# Fitting a nanobody to the helical face of a TetR regulator

A protein surface that mixes hydrocarbon with charge poses a double problem: a binder must cover the nonpolar patches without stranding charged groups away from water or a partner. The target here, a TetR/AcrR family transcriptional regulator C-terminal domain-containing protein from Negativicutes, presents such a surface, built largely from helices. The binder is a nanobody (VHH). All structures and binding effects below are inferred by computation, not observed in experiments.

Target sequence: MITRQTTKEILAASIMELAKRKSVDKITVKEIAGNCNLTSPTFYHHFQDKYQLLAWIYNRKLEALFTSASGIVSWHQMLMAVCSPLQDNRAFYSNVLKNTAGQTSFRYRTNDYAIALLVKCLQECNGGKKLPADILFFLRFYMRACSETINDWFLEGEKISLEELTALLDAAMPEPLEPYLKPQPGLAAGNLQNGF

Starting nanobody: EVQLVESGGGLVQPGGSLRLSCAASGRNVDLYDMGWFRQAPGKGRELVASIFFSGDRTYYPDSVEGRFTISRDNAKRMVYLQMNSLRAEDTAVYYCAAEDILSYSDEYDYWGQGTQVTVSS

Predicted complex (target, then binder):
Amino acid sequence: MITRQTTKEILAASIMELAKRKSVDKITVKEIAGNCNLTSPTFYHHFQDKYQLLAWIYNRKLEALFTSASGIVSWHQMLMAVCSPLQDNRAFYSNVLKNTAGQTSFRYRTNDYAIALLVKCLQECNGGKKLPADILFFLRFYMRACSETINDWFLEGEKISLEELTALLDAAMPEPLEPYLKPQPGLAAGNLQNGF
Amino acid sequence: EVQLVESGGGLVQPGGSLRLSCAASGRNVDLYDMGWFRQAPGKGRELVASIFFSGDRTYYPDSVEGRFTISRDNAKRMVYLQMNSLRAEDTAVYYCAAEDILSYSDEYDYWGQGTQVTVSS
Repeated sequence: MITRQTTKEILAASIMELAKRKSVDKITVKEIAGNCNLTSPTFYHHFQDKYQLLAWIYNRKLEALFTSASGIVSWHQMLMAVCSPLQDNRAFYSNVLKNTAGQTSFRYRTNDYAIALLVKCLQECNGGKKLPADILFFLRFYMRACSETINDWFLEGEKISLEELTALLDAAMPEPLEPYLKPQPGLAAGNLQNGF
Repeated sequence: EVQLVESGGGLVQPGGSLRLSCAASGRNVDLYDMGWFRQAPGKGRELVASIFFSGDRTYYPDSVEGRFTISRDNAKRMVYLQMNSLRAEDTAVYYCAAEDILSYSDEYDYWGQGTQVTVSS
């Protein structure tokens, strides 16, 4: 079925096109809106600024992976799926990673969003109970380390394969996270039972 | 630091409608779950609506379900509570609250100052 593009999707396509020619820190909201025959007020109806748009482009792909109807994903496969958007559009993501920083940092915004999604997913699988404080600490630690390692690998030219990278990241998992991210056979049904 | 400022309270007749607004500011406020609480005279605070940071899940207790709707607009950093079919027992101070998903606490971390809603003839 062909689904009509939303305004958010049209704005996303516009900034991705402009980013082929220009560092994202130099692209203006007026240019983003104008490039797709929209106005700056229309942009601001959907996004607070262009950095929220940049994060949205990646975060919506991540949401789809966590809520996919295919349902059965190991943690290793999830790491591969987190990395694949970067490889599908290297020029764009290289531009974004290099040219955002501080409060505008793409890395910071997308990593915190990914952690929040994972925390909510794990809590829903456990009847809505909050994660133990030490598990939350290890999860934040591990997710930030994975994110920075992936970003470095990507920006340094992908010197090892994606499969090798994700296998190494999986092997680096803190042991206390294993029951949450790699549950043993026979645990309750759900996406997390299958390794995520 | 997160700051929350409510508005939109007032006097309304039974059966009427009112829309509360909460302006949220601060670092990473887009990643906070948001809620509306109320406190009637002589009672504790009670949750009347909550919404996930993503905006895709909402919760309402039975006392307001079907009458109240929470929504959020992350572009404007606003959270809204649409209150319809208001009753005298809805009279209370209404508070906007925010919970950091990555917090080690079970409680909402930030609260506004409250806005009065009075339902009477």

Numbering runs sequentially along each chain and follows no antibody scheme. Every mutation is in the nanobody, and each variant is made from and compared with the template, the best design so far.

## CDR3 and the neighbouring loops

What do L102Y and Y104W together do to the modelled interaction with the target?

Prediction: They loosen it. In the template's CDR3, L102 lies against target I115 and R140, and Y104 against target A133 and L136. The variant has no reliable docking position. Both replacements are bulkier, so crowding is plausible, but neither can be blamed individually.

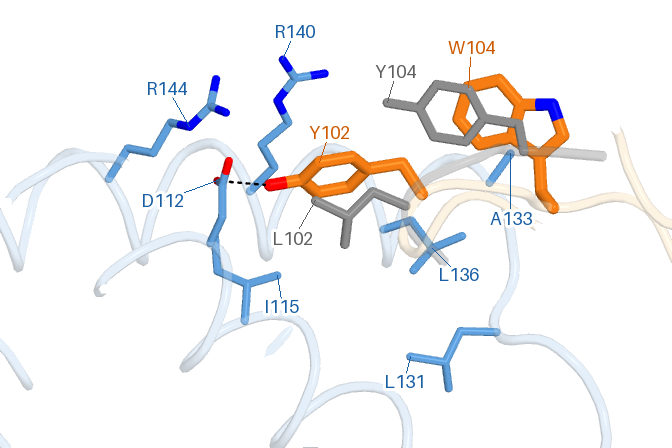
L102Y and Y104W near target I115, A133, L136 and R140, with old side chains gray, new ones orange and target residues blue. The close-ups each come from a single predicted structure, whose polar contacts are dashed; the text counts only contacts that most of the models share.

Does Y104N alone compromise predicted binding?

Prediction: No, binding is about the same. Asparagine still touches target A133 but gives up L136, and the backbone hydrogen bond from binder S105 to target K130 disappears. These losses cost little, suggesting that the ring is not essential here. The template stays as it is.

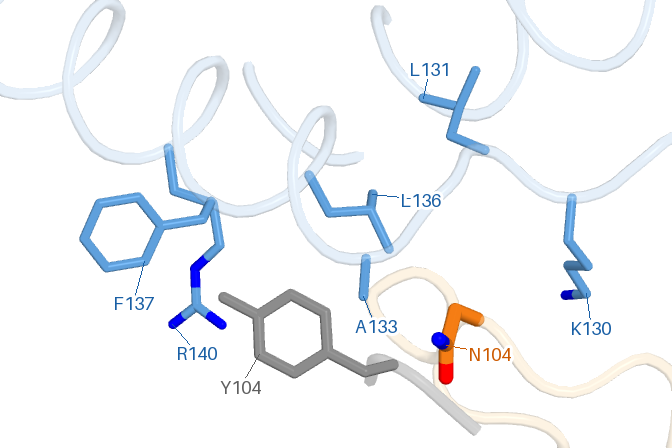
Y104N beside target K130, A133, L136 and F137.

Are F52Q and S105Y likely to improve, impair or maintain binding?

Prediction: They likely impair it. F52, in CDR2, rests on target K120, while S105 bonds to target K130 through its backbone. The variant cannot be placed with confidence. Glutamine may cover the lysine's hydrocarbon stem less well, or tyrosine may crowd CDR3; the pair does not distinguish these explanations.

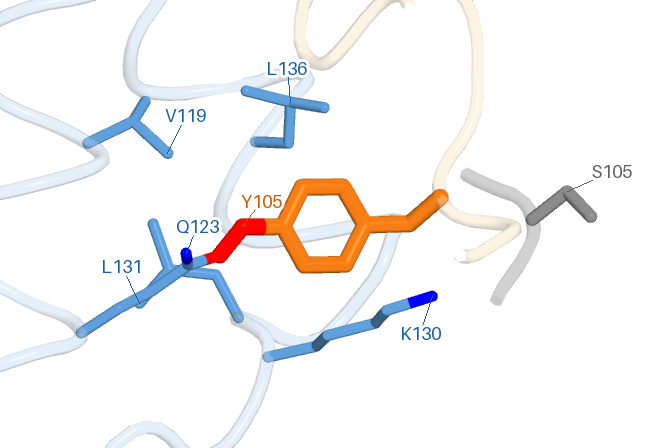
S105Y near target V119, Q123, K130 and L136.

True or false: L31P with F52Y would boost the binder's computed affinity.

Prediction: False; affinity goes down. The template's L31, in CDR1, meets target D112 and Y113, and F52 meets target K120. Proline restricts the backbone, and tyrosine adds a hydroxyl that needs water or a partner. Either might matter, but no dependable complex emerges to show how.

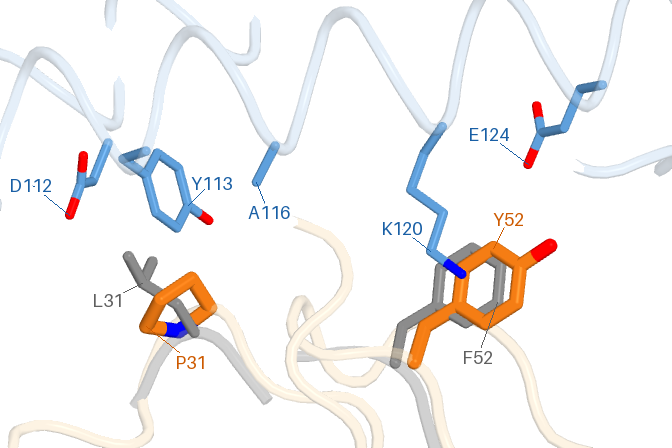
L31P and F52Y with target D112, Y113, A116, K120 and E124.

Does Y104I weaken the predicted interaction between binder and target?

Prediction: Yes, it weakens it. The tyrosine's contacts with target A133 and L136 give way to an uncertain binding position. Since polar asparagine is tolerated, lost hydrophobicity cannot be the explanation. Isoleucine branches next to the backbone, unlike tyrosine or asparagine, and that shape may suit the loop poorly.

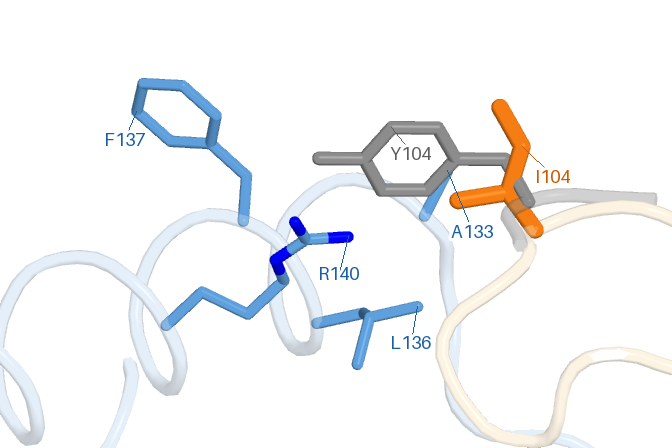
Y104I beside target A133, L136, F137 and R140.

What does D100E do to the modelled interaction?

Prediction: Nothing notable; the interaction holds. This CDR3 residue only grazes target K130, whether it is aspartate or glutamate. The extra methylene keeps the charge and creates no firm contact, and the mutation is not adopted.

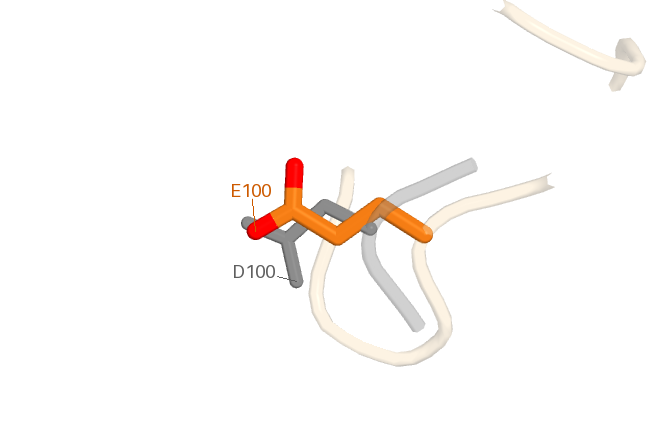
D100E, with no target residue close enough to be drawn.

## Across the helix from target D112 to E124

Is predicted binding compromised by R57Y?

Prediction: Yes, it is compromised. R57, in CDR2, forms a salt bridge with target E124. A neutral tyrosine cannot reproduce that pairing, and the variant finds no convincing fit. The acid probably favors a positive partner.

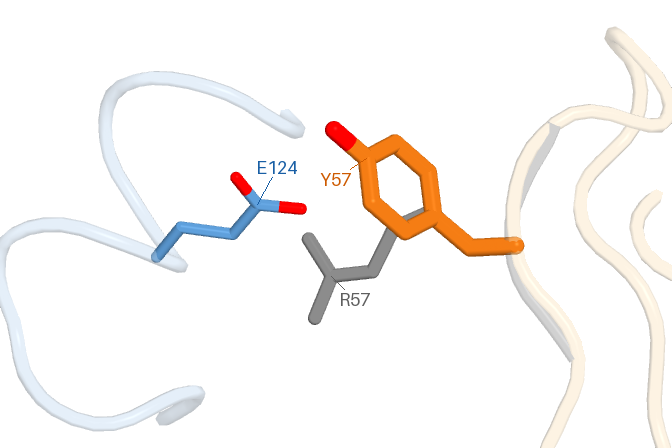
R57Y near target E124, with the variant laid onto the template's pose.

Would you expect L31F to improve, impair or maintain binding?

Prediction: It likely impairs it. Leucine fits against target D112 and Y113, whereas the phenylalanine variant has no well-defined placement. Both side chains are nonpolar, so the size and rigidity of the ring are the likelier problem.

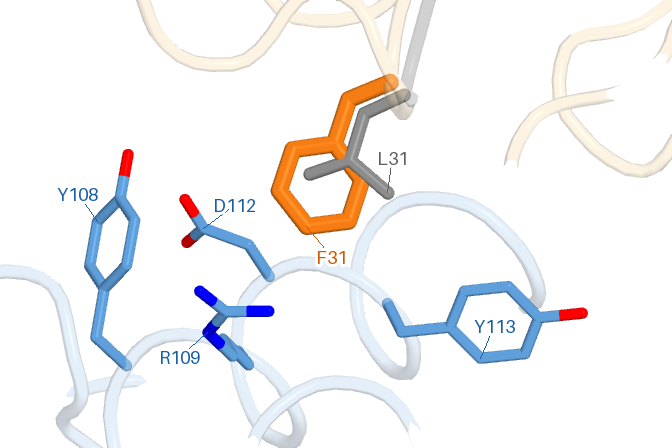
L31F among target Y108, R109, D112 and Y113.

True or false: R57M with Y104D would raise the expected affinity.

Prediction: False; affinity falls. Methionine removes the charge that pairs with target E124, and aspartate puts a charge where tyrosine covers target A133 and L136. Both could be costly, but the modelled complex is too uncertain to interpret, and their effects cannot be separated.

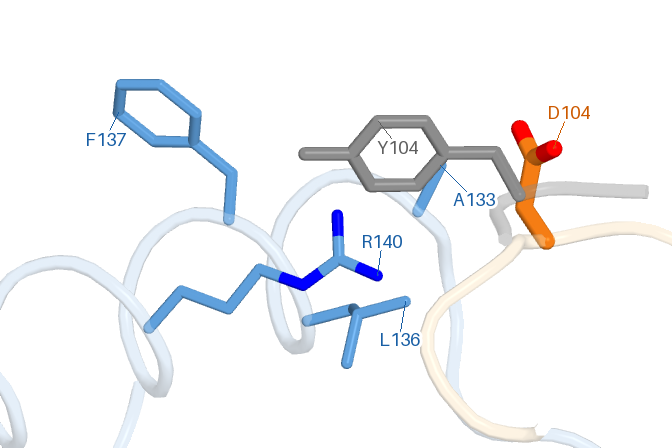
Y104D near target A133, L136, F137 and R140.

Do R57K and I101V together weaken the computed interaction?

Prediction: No, the interaction tightens. Lysine keeps the salt bridge to target E124 and also packs against that residue. In CDR3, valine retains isoleucine's contacts with target A116, V119 and K120 despite having one carbon fewer, and neighbouring binder L102 now reaches target A116. The loop may sit more snugly, though the credit belongs to the pair. Both mutations enter the template.

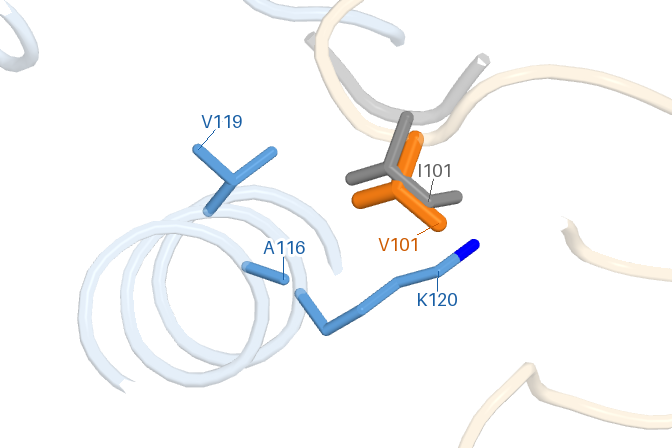
I101V against target A116, V119 and K120.

What do D100S and L102K do to the modelled interaction?

Prediction: They loosen it greatly. D100 has no consistent target contact, but L102 now lies across target D112, I115 and A116. No trustworthy complex is found for the variant. A lysine charge on this partly nonpolar patch, close to target R140, is a reasonable suspect, although D100S could also disturb the loop.

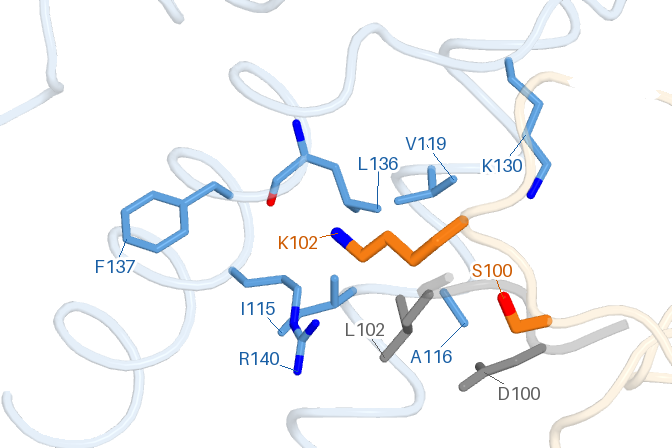
D100S and L102K near target I115, A116, K130 and R140, with the variant laid onto the template's pose.

## CDR2 and CDR1

Does F52W compromise predicted binding?

Prediction: It doesn't; it strengthens it. Tryptophan rests on target K120 as phenylalanine does, and binder D33 gains packing against the same lysine. The broader ring probably covers the lysine's stem more fully. Binder D56 also ends up near target E63, a meeting of like charges, yet the variant comes out ahead and becomes the template.

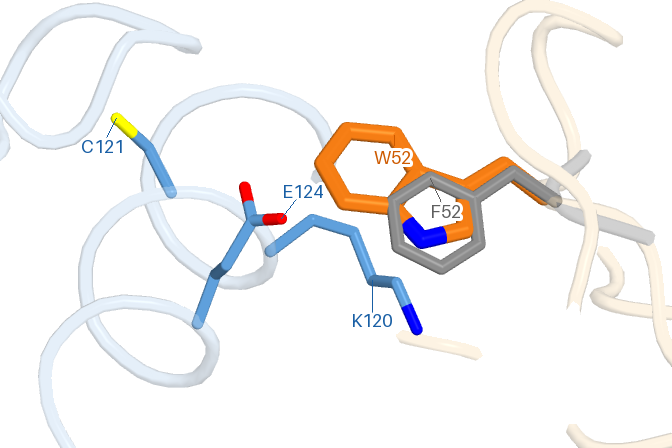
F52W beside target K120, C121 and E124.

Is D56S likely to improve, impair or maintain binding?

Prediction: It likely improves it. In place of an aspartate close to the acidic target E63, this CDR2 position has a serine that touches E63 and hydrogen-bonds to it. Binder S54 also bonds to E63, and W52 reaches target L117. Exchanging repulsion for a hydrogen-bond donor plausibly lets the loop settle closer. D56S is carried forward.

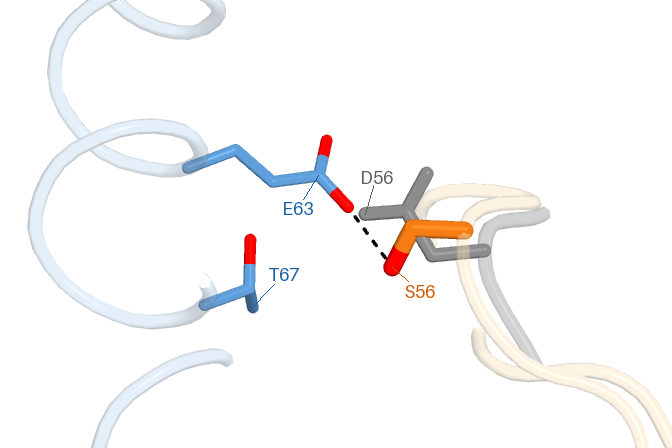
D56S near target E63 and T67.

True or false: L31V would boost the computed affinity.

Prediction: True, affinity goes up. Valine keeps leucine's contacts with target D112 and Y113 and adds A116. Binder D30 trades its hydrogen bond to target Q52 for a salt bridge with target R109, and L102 gains packing on target R140. Some packing is lost, of binder D33 on target K120 and of W52 on target L117. Taken with L31F, this suggests that a compact side chain seats CDR1 better. L31V joins the template.

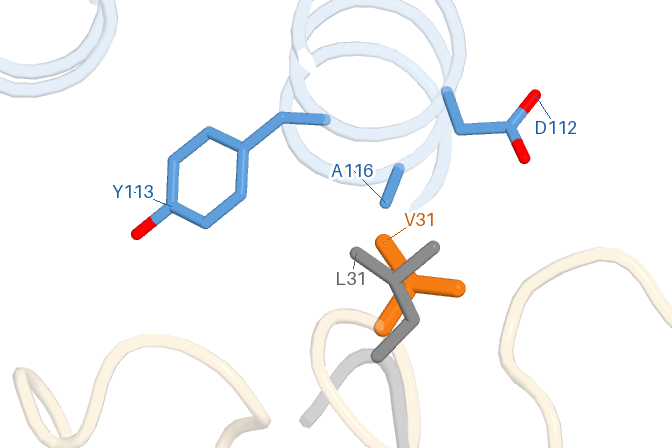
L31V against target D112, Y113 and A116.

## Around target I115, A116 and L117

Does L102D weaken the predicted interaction?

Prediction: Yes, it weakens it severely. The template's leucine contacts target D112, I115, A116 and R140, and its backbone hydrogen-bonds to R140. With aspartate, the binder's position becomes unreliable. Pairing with the arginine might seem attractive, but the short carboxylate would give up nonpolar packing and lie near target D112, which probably outweighs any attraction.

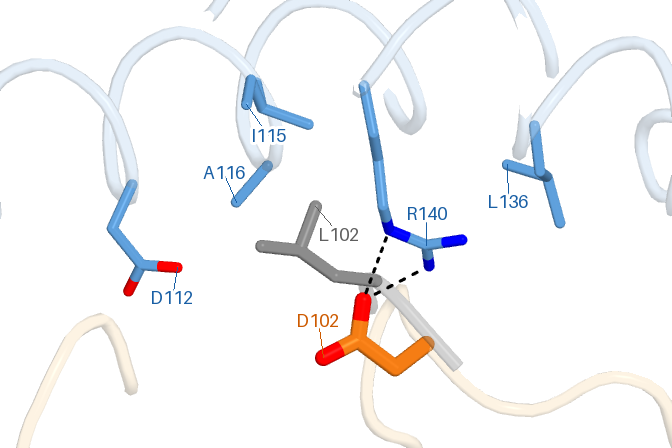
L102D among target D112, I115, A116, L136 and R140.

What does F53K do to the modelled interaction?

Prediction: It loosens it sharply. F53, in CDR2, spreads its ring over target Y113, A116, L117 and K120, and the lysine variant yields no credible arrangement. A flexible cation is probably a poor cover for this largely nonpolar patch, especially beside the target's own lysine.

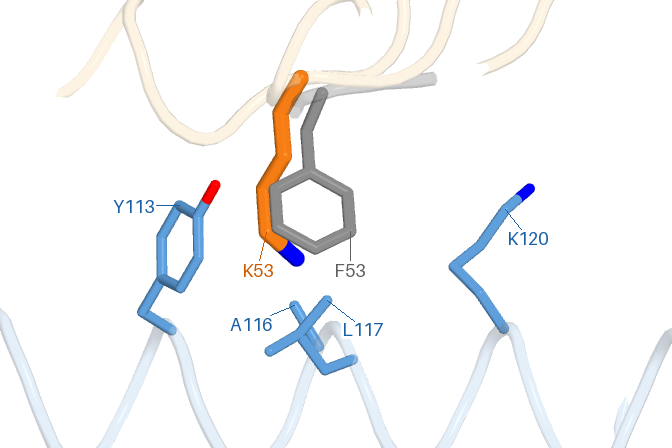
F53K near target Y113, A116, L117 and K120, with the variant laid onto the template's pose.

Is predicted binding compromised by S54V?

Prediction: Yes, badly. In the current template this CDR2 serine only brushes target E63 and Y113, whereas valine packs against target E63, L117 and F196. Elsewhere, binder R27 meets target Y108, and binder N28 and R77 hydrogen-bond to target D112 and Q48, respectively. However, binder D30 loses its salt bridge to target R109, V31 leaves target D112, and S105 loses its bond to target K130. Such scattered changes suggest that valine shifts the whole binder into a poorer fit, despite the added contacts.

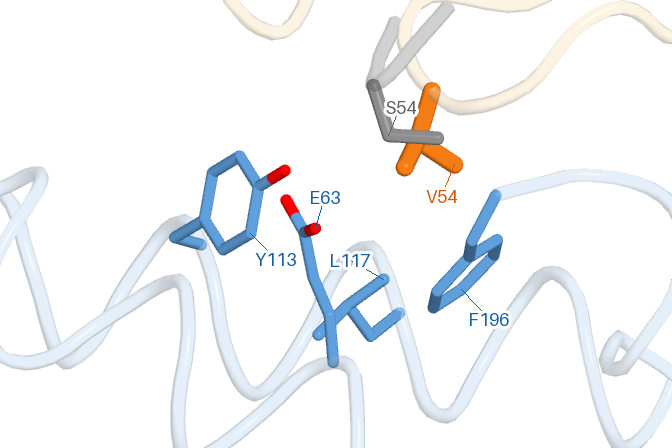
S54V with target E63, Y113, L117 and F196.

Would you expect L102V to improve, impair or maintain binding?

Prediction: It likely impairs it, by a wide margin. Valine still touches target R140 but loses the backbone hydrogen bond to it, along with leucine's contacts to target D112, I115 and A116. Binder D30 loses its salt bridge to target R109, while framework R77 gains a hydrogen bond to target Q48. Being nonpolar is apparently not enough here; leucine's reach seems to matter too.

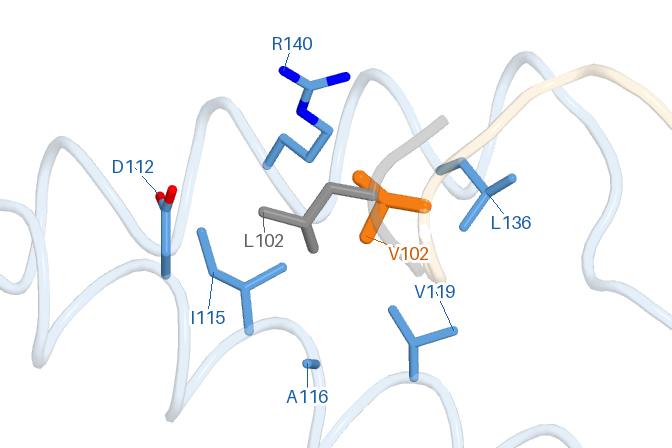
L102V among target D112, I115, A116 and R140.

## The interface as a whole

The best design carries L31V, F52W, D56S, R57K and I101V. It is predicted to bind far better than the starting nanobody, with a confidently modelled interface.

Final nanobody: EVQLVESGGGLVQPGGSLRLSCAASGRNVDVYDMGWFRQAPGKGRELVASIWFSGSKTYYPDSVEGRFTISRDNAKRMVYLQMNSLRAEDTAVYYCAAEDVLSYSDEYDYWGQGTQVTVSS

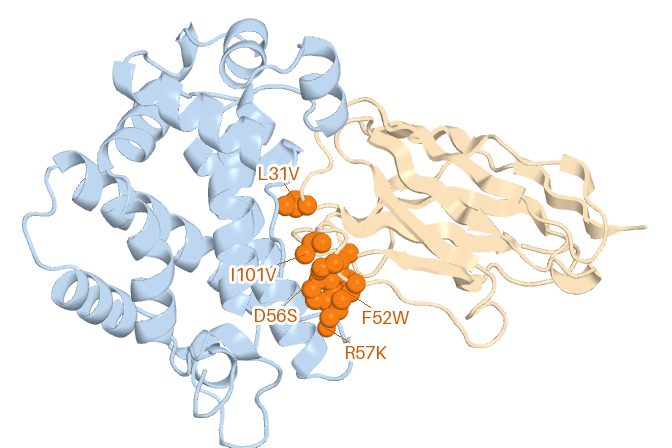
The whole final complex, with the target pale blue, the binder pale orange and the side chains that differ from the start as orange spheres.

The predictions favor a closely fitted nonpolar centre on the helix around target A116. Binder F53 covers target Y113, A116, L117 and K120, and L102 spans target D112, I115, A116 and R140. Compact valines suit position 31 and, at least alongside K57, position 101. Position 52 benefits from a broad tryptophan against target K120 and E124.

Around this centre, the modelled interface pairs opposite charges: binder D30 with target R109, D33 with target K120, K57 with target E124, and E99 with target K130. Small, neutral serines are favored at 54 and 56 near target E63, although their hydrogen bonds to it are not a steady feature. Binder Y104 covers target A133, L136 and F137 and bonds to R140, though asparagine is tolerated there in the starting design. The S105 backbone bonds to target K130, and framework A75 and R77 rest on target H46, F47 and Q48.

The predictions argue against charge at binder positions 53 and 102, a shorter side chain at 102, a bulky ring at 31, valine at 54, isoleucine at 104, an acid at 56 and loss of the positive charge at 57. They favor choosing each side chain for its shape and reach as well as its polarity.